Student: The target is a ferritin from Chloroflexota: MRISEKLAKMMNEQFGNEMGASMQYMQIAAYFDARSLPKFAAFFYAQATEEQEHAMKFLHYLLDVGAEVAIPAIEAPVYEISDTAASFQMSLDWENDVTAQIYALMDVAMDERDYAAQAFLQWFVTEQIEEVSTMETLLDVVKRVGEKNLFMIESYLTRDEEAEA

The starting minibinder is: MSKRRKRRLILYAGASLIETLKELADEYGLTEENIEQGAEEFRKEVVAAPPKSLEEIKKRVKTFVRQFIAKVQKEAAQ

Tutor: Every structure and every judgment of binding here comes from computation, not from measurement.

Student: Round one makes the binder replacements S16->A + R43->Q + V47->K. On helix 1, S16 grazes target R144. On helix 2, R43 lies against target S155 and Y156, and V47 brushes E162.

Tutor: The design ranks about level with the start, which remains the parent. Q43 and K47 both hydrogen-bond to the backbone of target S155, but such exposed bonds may gain little over bonds to water.

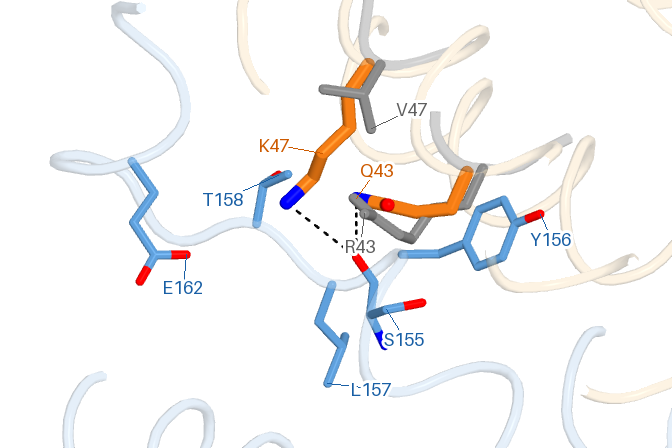
R43->Q and V47->K near target S155 and Y156, with old side chains gray, new ones orange and target residues blue. These views use one predicted model apiece and draw its polar contacts as dashes; the discussion ignores those that don't recur across predictions.

Student: What about R4->H + S16->Y + I18->W, all on helix 1? R4 forms a salt bridge with target E127, S16 is near R144, and I18 nestles among V145, M152 and I153.

Tutor: It is predicted to bind far worse, and no reliable placement emerges. Tryptophan may be too bulky for that hydrophobic patch, though any of the three could be responsible.

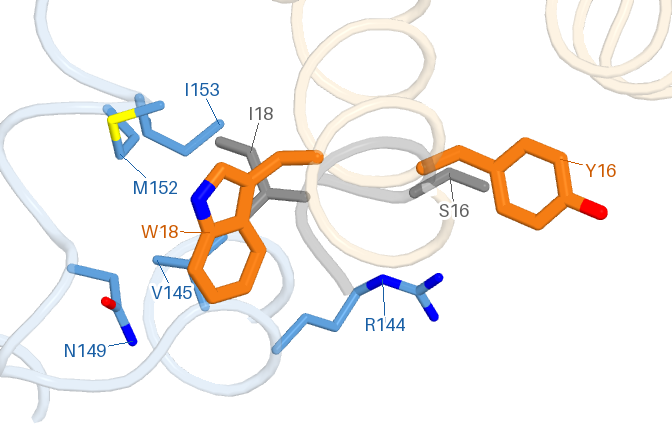
I18->W and S16->Y beside target R144, V145, M152 and I153.

Student: And K3->Y + A39->F? K3 skims target D160 and E164, while A39, on helix 2, has a backbone hydrogen bond to Y156.

Tutor: This ranks lower. Y3 hydrogen-bonds to the backbone of target R159 and D160, and F39 meets M152, I153 and Y156. Binder L11, K22 and I35 each lose a contact, however, so the ring at 39 may wedge the surfaces apart.

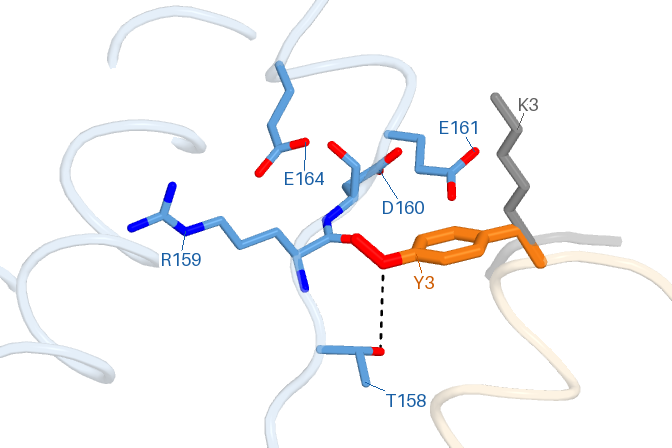
K3->Y near target R159, D160 and E161.

Student: Next is R4->H + R7->Y + I18->H. R4 pairs with target E127, R7 rests on R159 and D160, and I18 covers the patch around M152.

Tutor: The ranking falls sharply, and the binder's position is too uncertain to read contacts. Polar histidine plausibly suits that greasy patch poorly, but its effect isn't isolated.

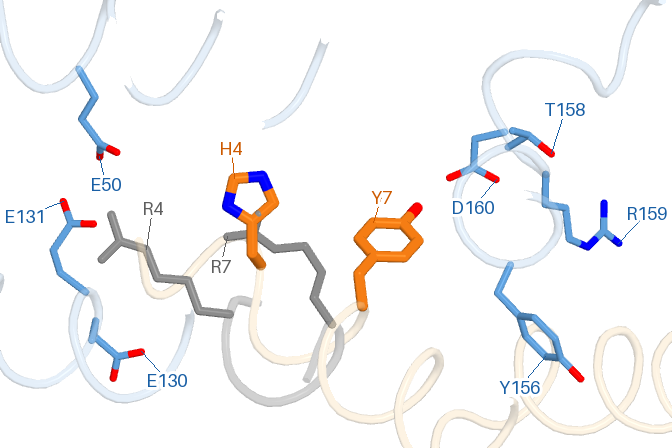
R7->Y and R4->H near target E130, E131, R159 and D160.

Student: How does N34->Q + Q37->E fare? Both sit on helix 2, without lasting target contact.

Tutor: Predicted binding is essentially unchanged. The new side chains also stay clear of the target, which probably explains it.

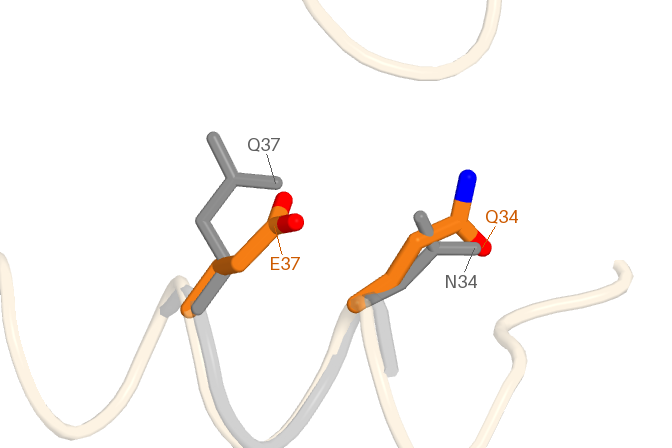
N34->Q and Q37->E, with no target residue close enough to draw.

Student: Then comes R7->M + F42->H. R7 lies by target R159 and D160, and F42, on helix 2, leans on Y156.

Tutor: It is predicted to bind far better and becomes the parent. M7 settles against target F43 and L157, while H42 keeps the Y156 contact and adds a hydrogen bond. Binder R4 also gains a salt bridge to target E131. Removing a positive charge beside R159 may help, as may the new bond, but the credit is shared.

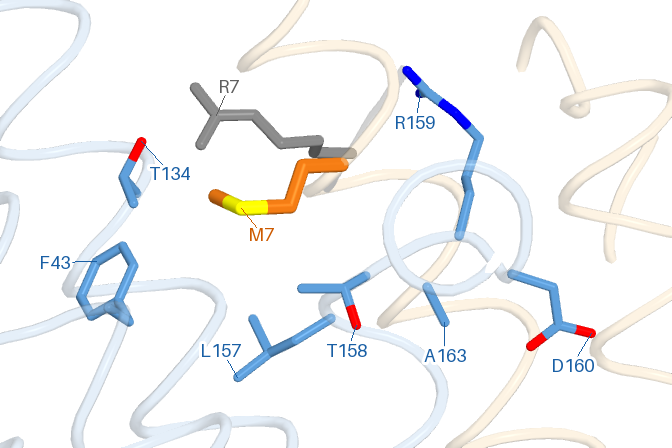
R7->M among target F43, L157, R159 and D160.

Student: From that parent, what of E19->Q + E36->I + V47->L? E19, on helix 1, forms a salt bridge with target R144, E36 touches M152, and V47 has no stable partner.

Tutor: It ranks lower. I36 adds target F151 and L47 reaches T158, but neutral Q19 gives up the salt bridge, and binder L11 and Y12 lose packing. The extra hydrophobic contacts apparently don't compensate.

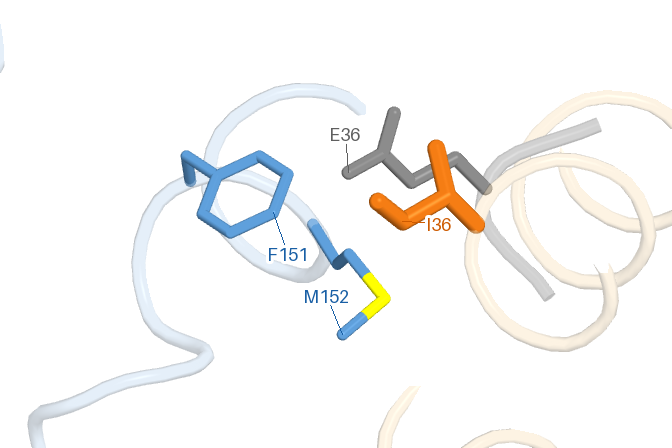
E36->I beside target F151 and M152.

Student: Consider G14->F + A39->L + V47->Q. G14, on helix 1, just reaches target I153 and Y156. A39 touches M152 and bonds to Y156 through its backbone, and V47 is free.

Tutor: Predicted binding is much worse. F14 presses on target M152, I153 and Y156, and Q47 on Y156, while L39 loses the backbone bond. Positions 14 and 39 probably need to stay small for the helices to sit close.

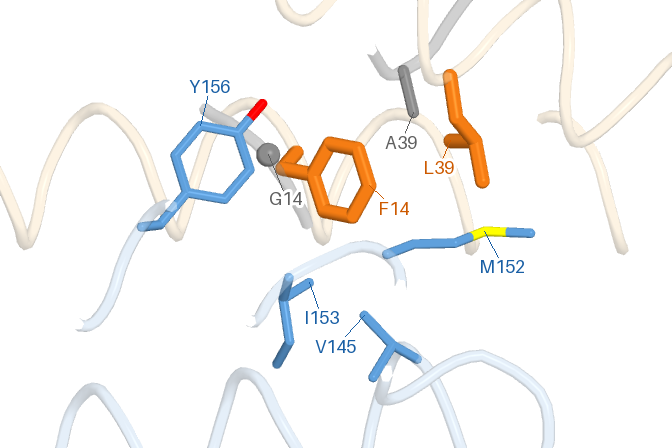
G14->F and A39->L near target M152, I153 and Y156.

Student: And R4->K + E19->Q + R43->M? R4 bridges to target E127 and E131, E19 pairs with R144, and R43 lies along S155 and Y156.

Tutor: That ranks below the parent. K4 pairs with target E50 and E131, M43 keeps only Y156, and Q19 hydrogen-bonds to R144. Both designs with Q19 rank lower, hinting that the negative charge matters, though it never changes alone.

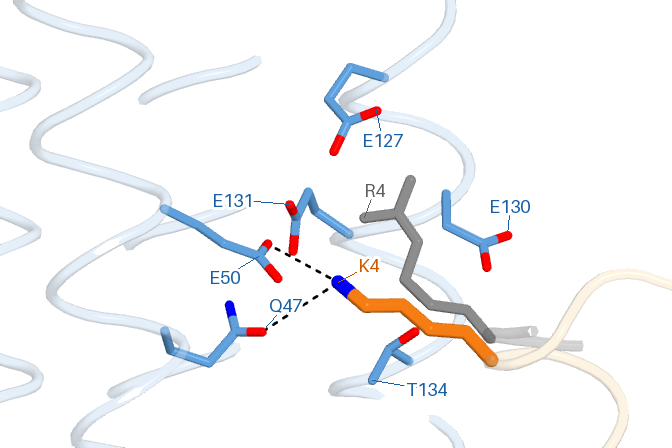
R4->K near target E50, E127 and E131.

Student: What happens with R4->K + L11->N + E36->T? R4 has those same bridges, and E36 touches target M152. L11, on helix 1, contacts T137, L138, I153, Y156 and L157.

Tutor: The design is predicted to bind far worse. K4 still makes salt bridges, but N11 retains only target L138 and Y156, and T36 hardly reaches M152. A polar amide in leucine's mostly hydrophobic seat is the likeliest cost.

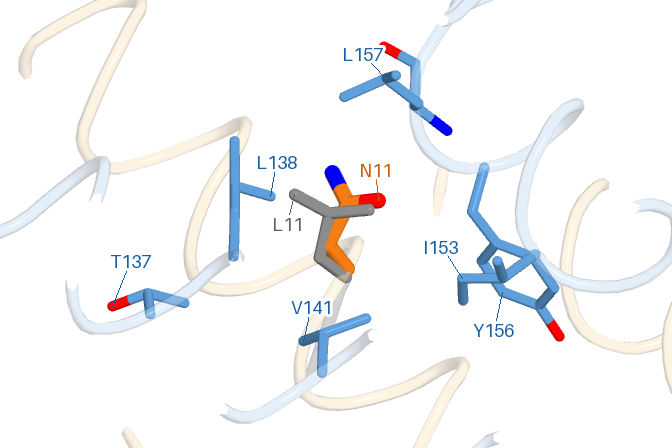
L11->N among target L138, I153, Y156 and L157.

Student: Now R4->M + I10->K. R4 faces the target's glutamates, and I10, on helix 1, rests on Y156.

Tutor: It ranks lower. M4 exchanges salt bridges for packing on target F43 and T134. K10 scarcely meets Y156, and binder L11 loses that residue too, so weaker cover of the tyrosine may be to blame.

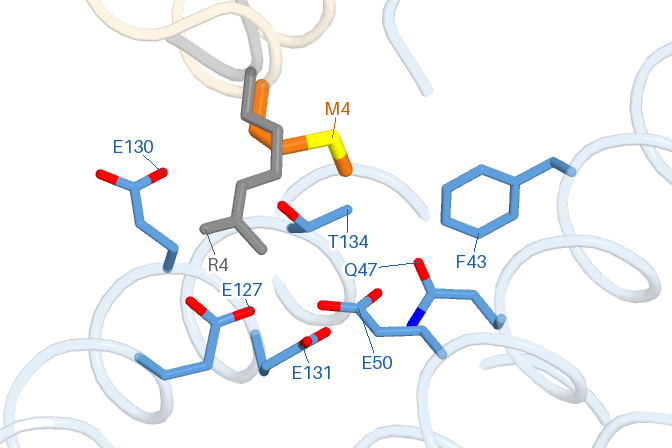
R4->M near target F43, T134, E127 and E131.

Student: How about R4->Q + I18->V? R4 pairs with target E127 and E131, and I18 sits on V145, M152 and I153.

Tutor: The ranking barely moves, so the parent stays. V18 keeps all three partners, and Q4 hydrogen-bonds to target T134. The salt bridges at position 4 therefore seem dispensable here.

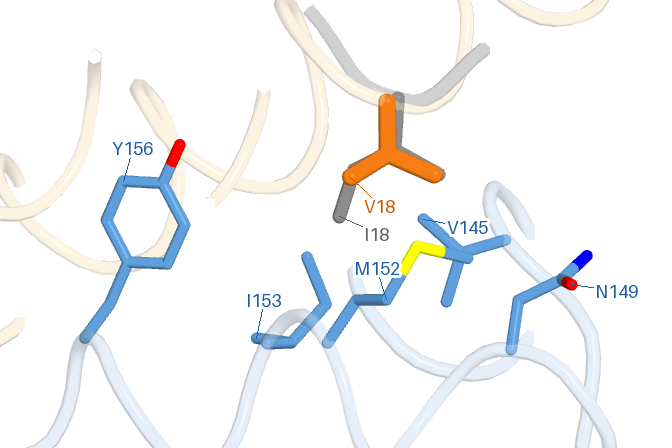
I18->V against target V145, M152 and I153.

Student: And Y12->R + H42->F? Y12, on helix 1, hydrogen-bonds to target T137 and touches V141, while H42 bonds to Y156.

Tutor: Predicted binding stays about the same, and neither replacement is kept. R12 holds target T137 and gains a salt bridge to D140, though it approaches the like-charged R144. F42 loses the hydrogen bond, so gains and losses may cancel.

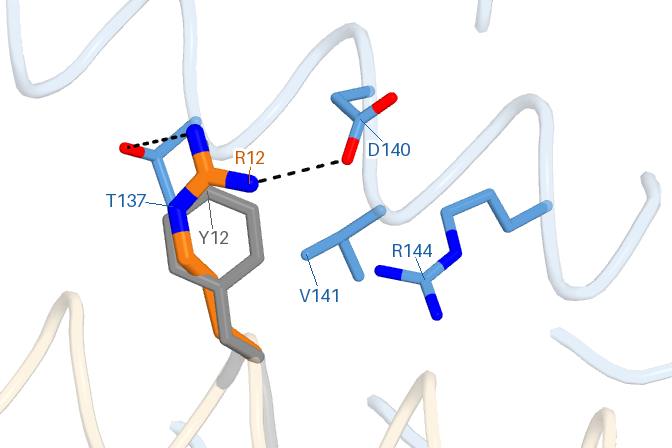
Y12->R near target T137, D140 and R144.

Student: Take R8->N + A15->W, on helix 1. R8 pairs with target E130, bonds to T134 and lies along S133 and T137. A15 touches V141.

Tutor: This ranks far lower. N8 bonds to target S133 and T137 but loses E130, and W15 spreads over V141, R144 and V145. Binder L11 loses target I153 and Y156, suggesting that tryptophan props the helix away, though the lost salt bridge could matter too.

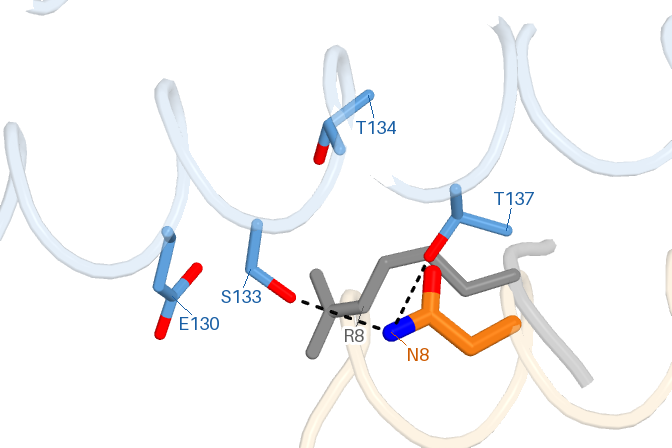
R8->N near target E130, S133, T134 and T137.

Student: What about Y12->R + S16->T + R43->A? Y12 contacts target T137 and V141, S16 grazes R144, and R43 rests on S155 and Y156.

Tutor: It is predicted to bind better, and all three pass into the new parent. R12 again pairs with target D140, T16 hydrogen-bonds to R144, and A43 keeps both contacts. Binder V47 now reaches target Y156. Added polar bonds and a closer fit may contribute, but no replacement is tested alone.

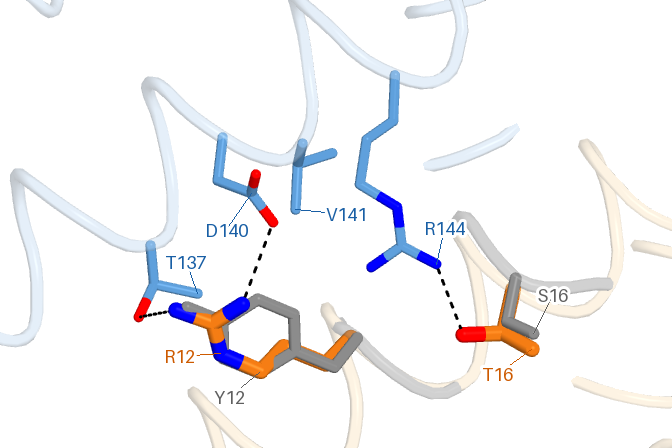
Y12->R and S16->T near target T137, D140 and R144.

Student: Then M7->Q + K22->P, on helix 1? M7 touches target F43, and K22 touches N149.

Tutor: It ranks about the same, leaving the parent in place. P22 loses its contact, while Q7 lies against target L157 and hydrogen-bonds to T158 and the Y156 backbone. Position 7 apparently accepts a flexible, neutral side chain, whether polar or hydrophobic.

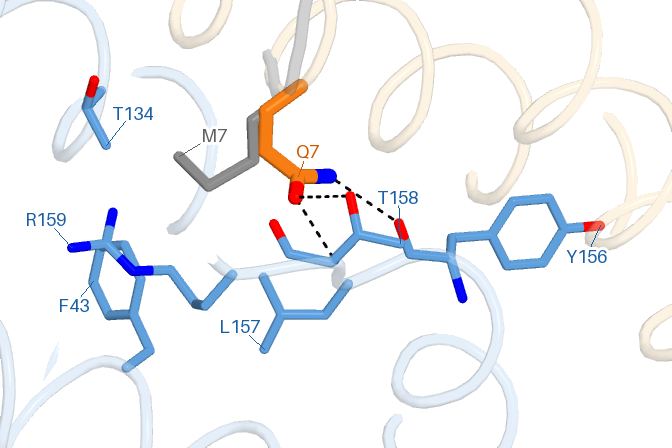
M7->Q near target F43, Y156, L157 and T158.

Student: Which design is best overall, and what does this target want?

Tutor: The best carries R7->M + Y12->R + S16->T + F42->H + R43->A and is predicted to bind far better than the start: MSKRRKMRLILRAGATLIETLKELADEYGLTEENIEQGAEEHAKEVVAAPPKSLEEIKKRVKTFVRQFIAKVQKEAAQ

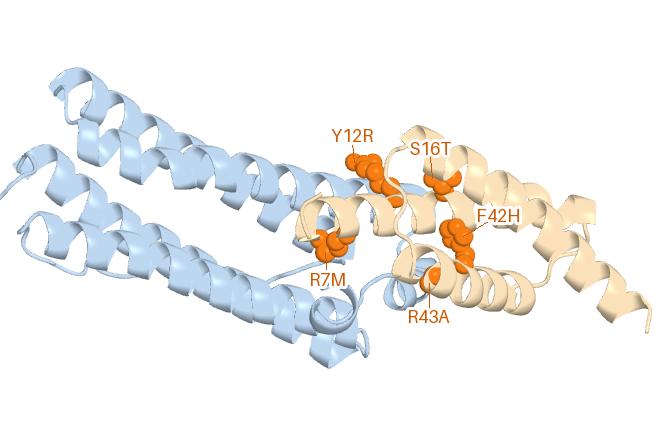
The final complex, with the target pale blue, the binder pale orange and side chains that differ from the start as orange spheres.

Tutor: The predictions favor aliphatic side chains at binder positions 10, 11 and 18, covering the target's hydrophobic surface around V145, M152, I153, Y156 and L157. Target Y156 is a hub, also met by binder A39, H42, A43, V46 and V47. Position 7 does well with methionine or glutamine.

Along the polar edge, they favor binder R8 opposite target E130, R12 opposite D140, and T16 and E19 by R144. Binder R4 pairs with the target's glutamates, although glutamine is tolerated there.

Avoid bulk at binder positions 14, 15 and 39, rings at 18, polar residues at 10 and 11, and neutralizing E19. Since replacements always come in groups, these preferences remain inferences.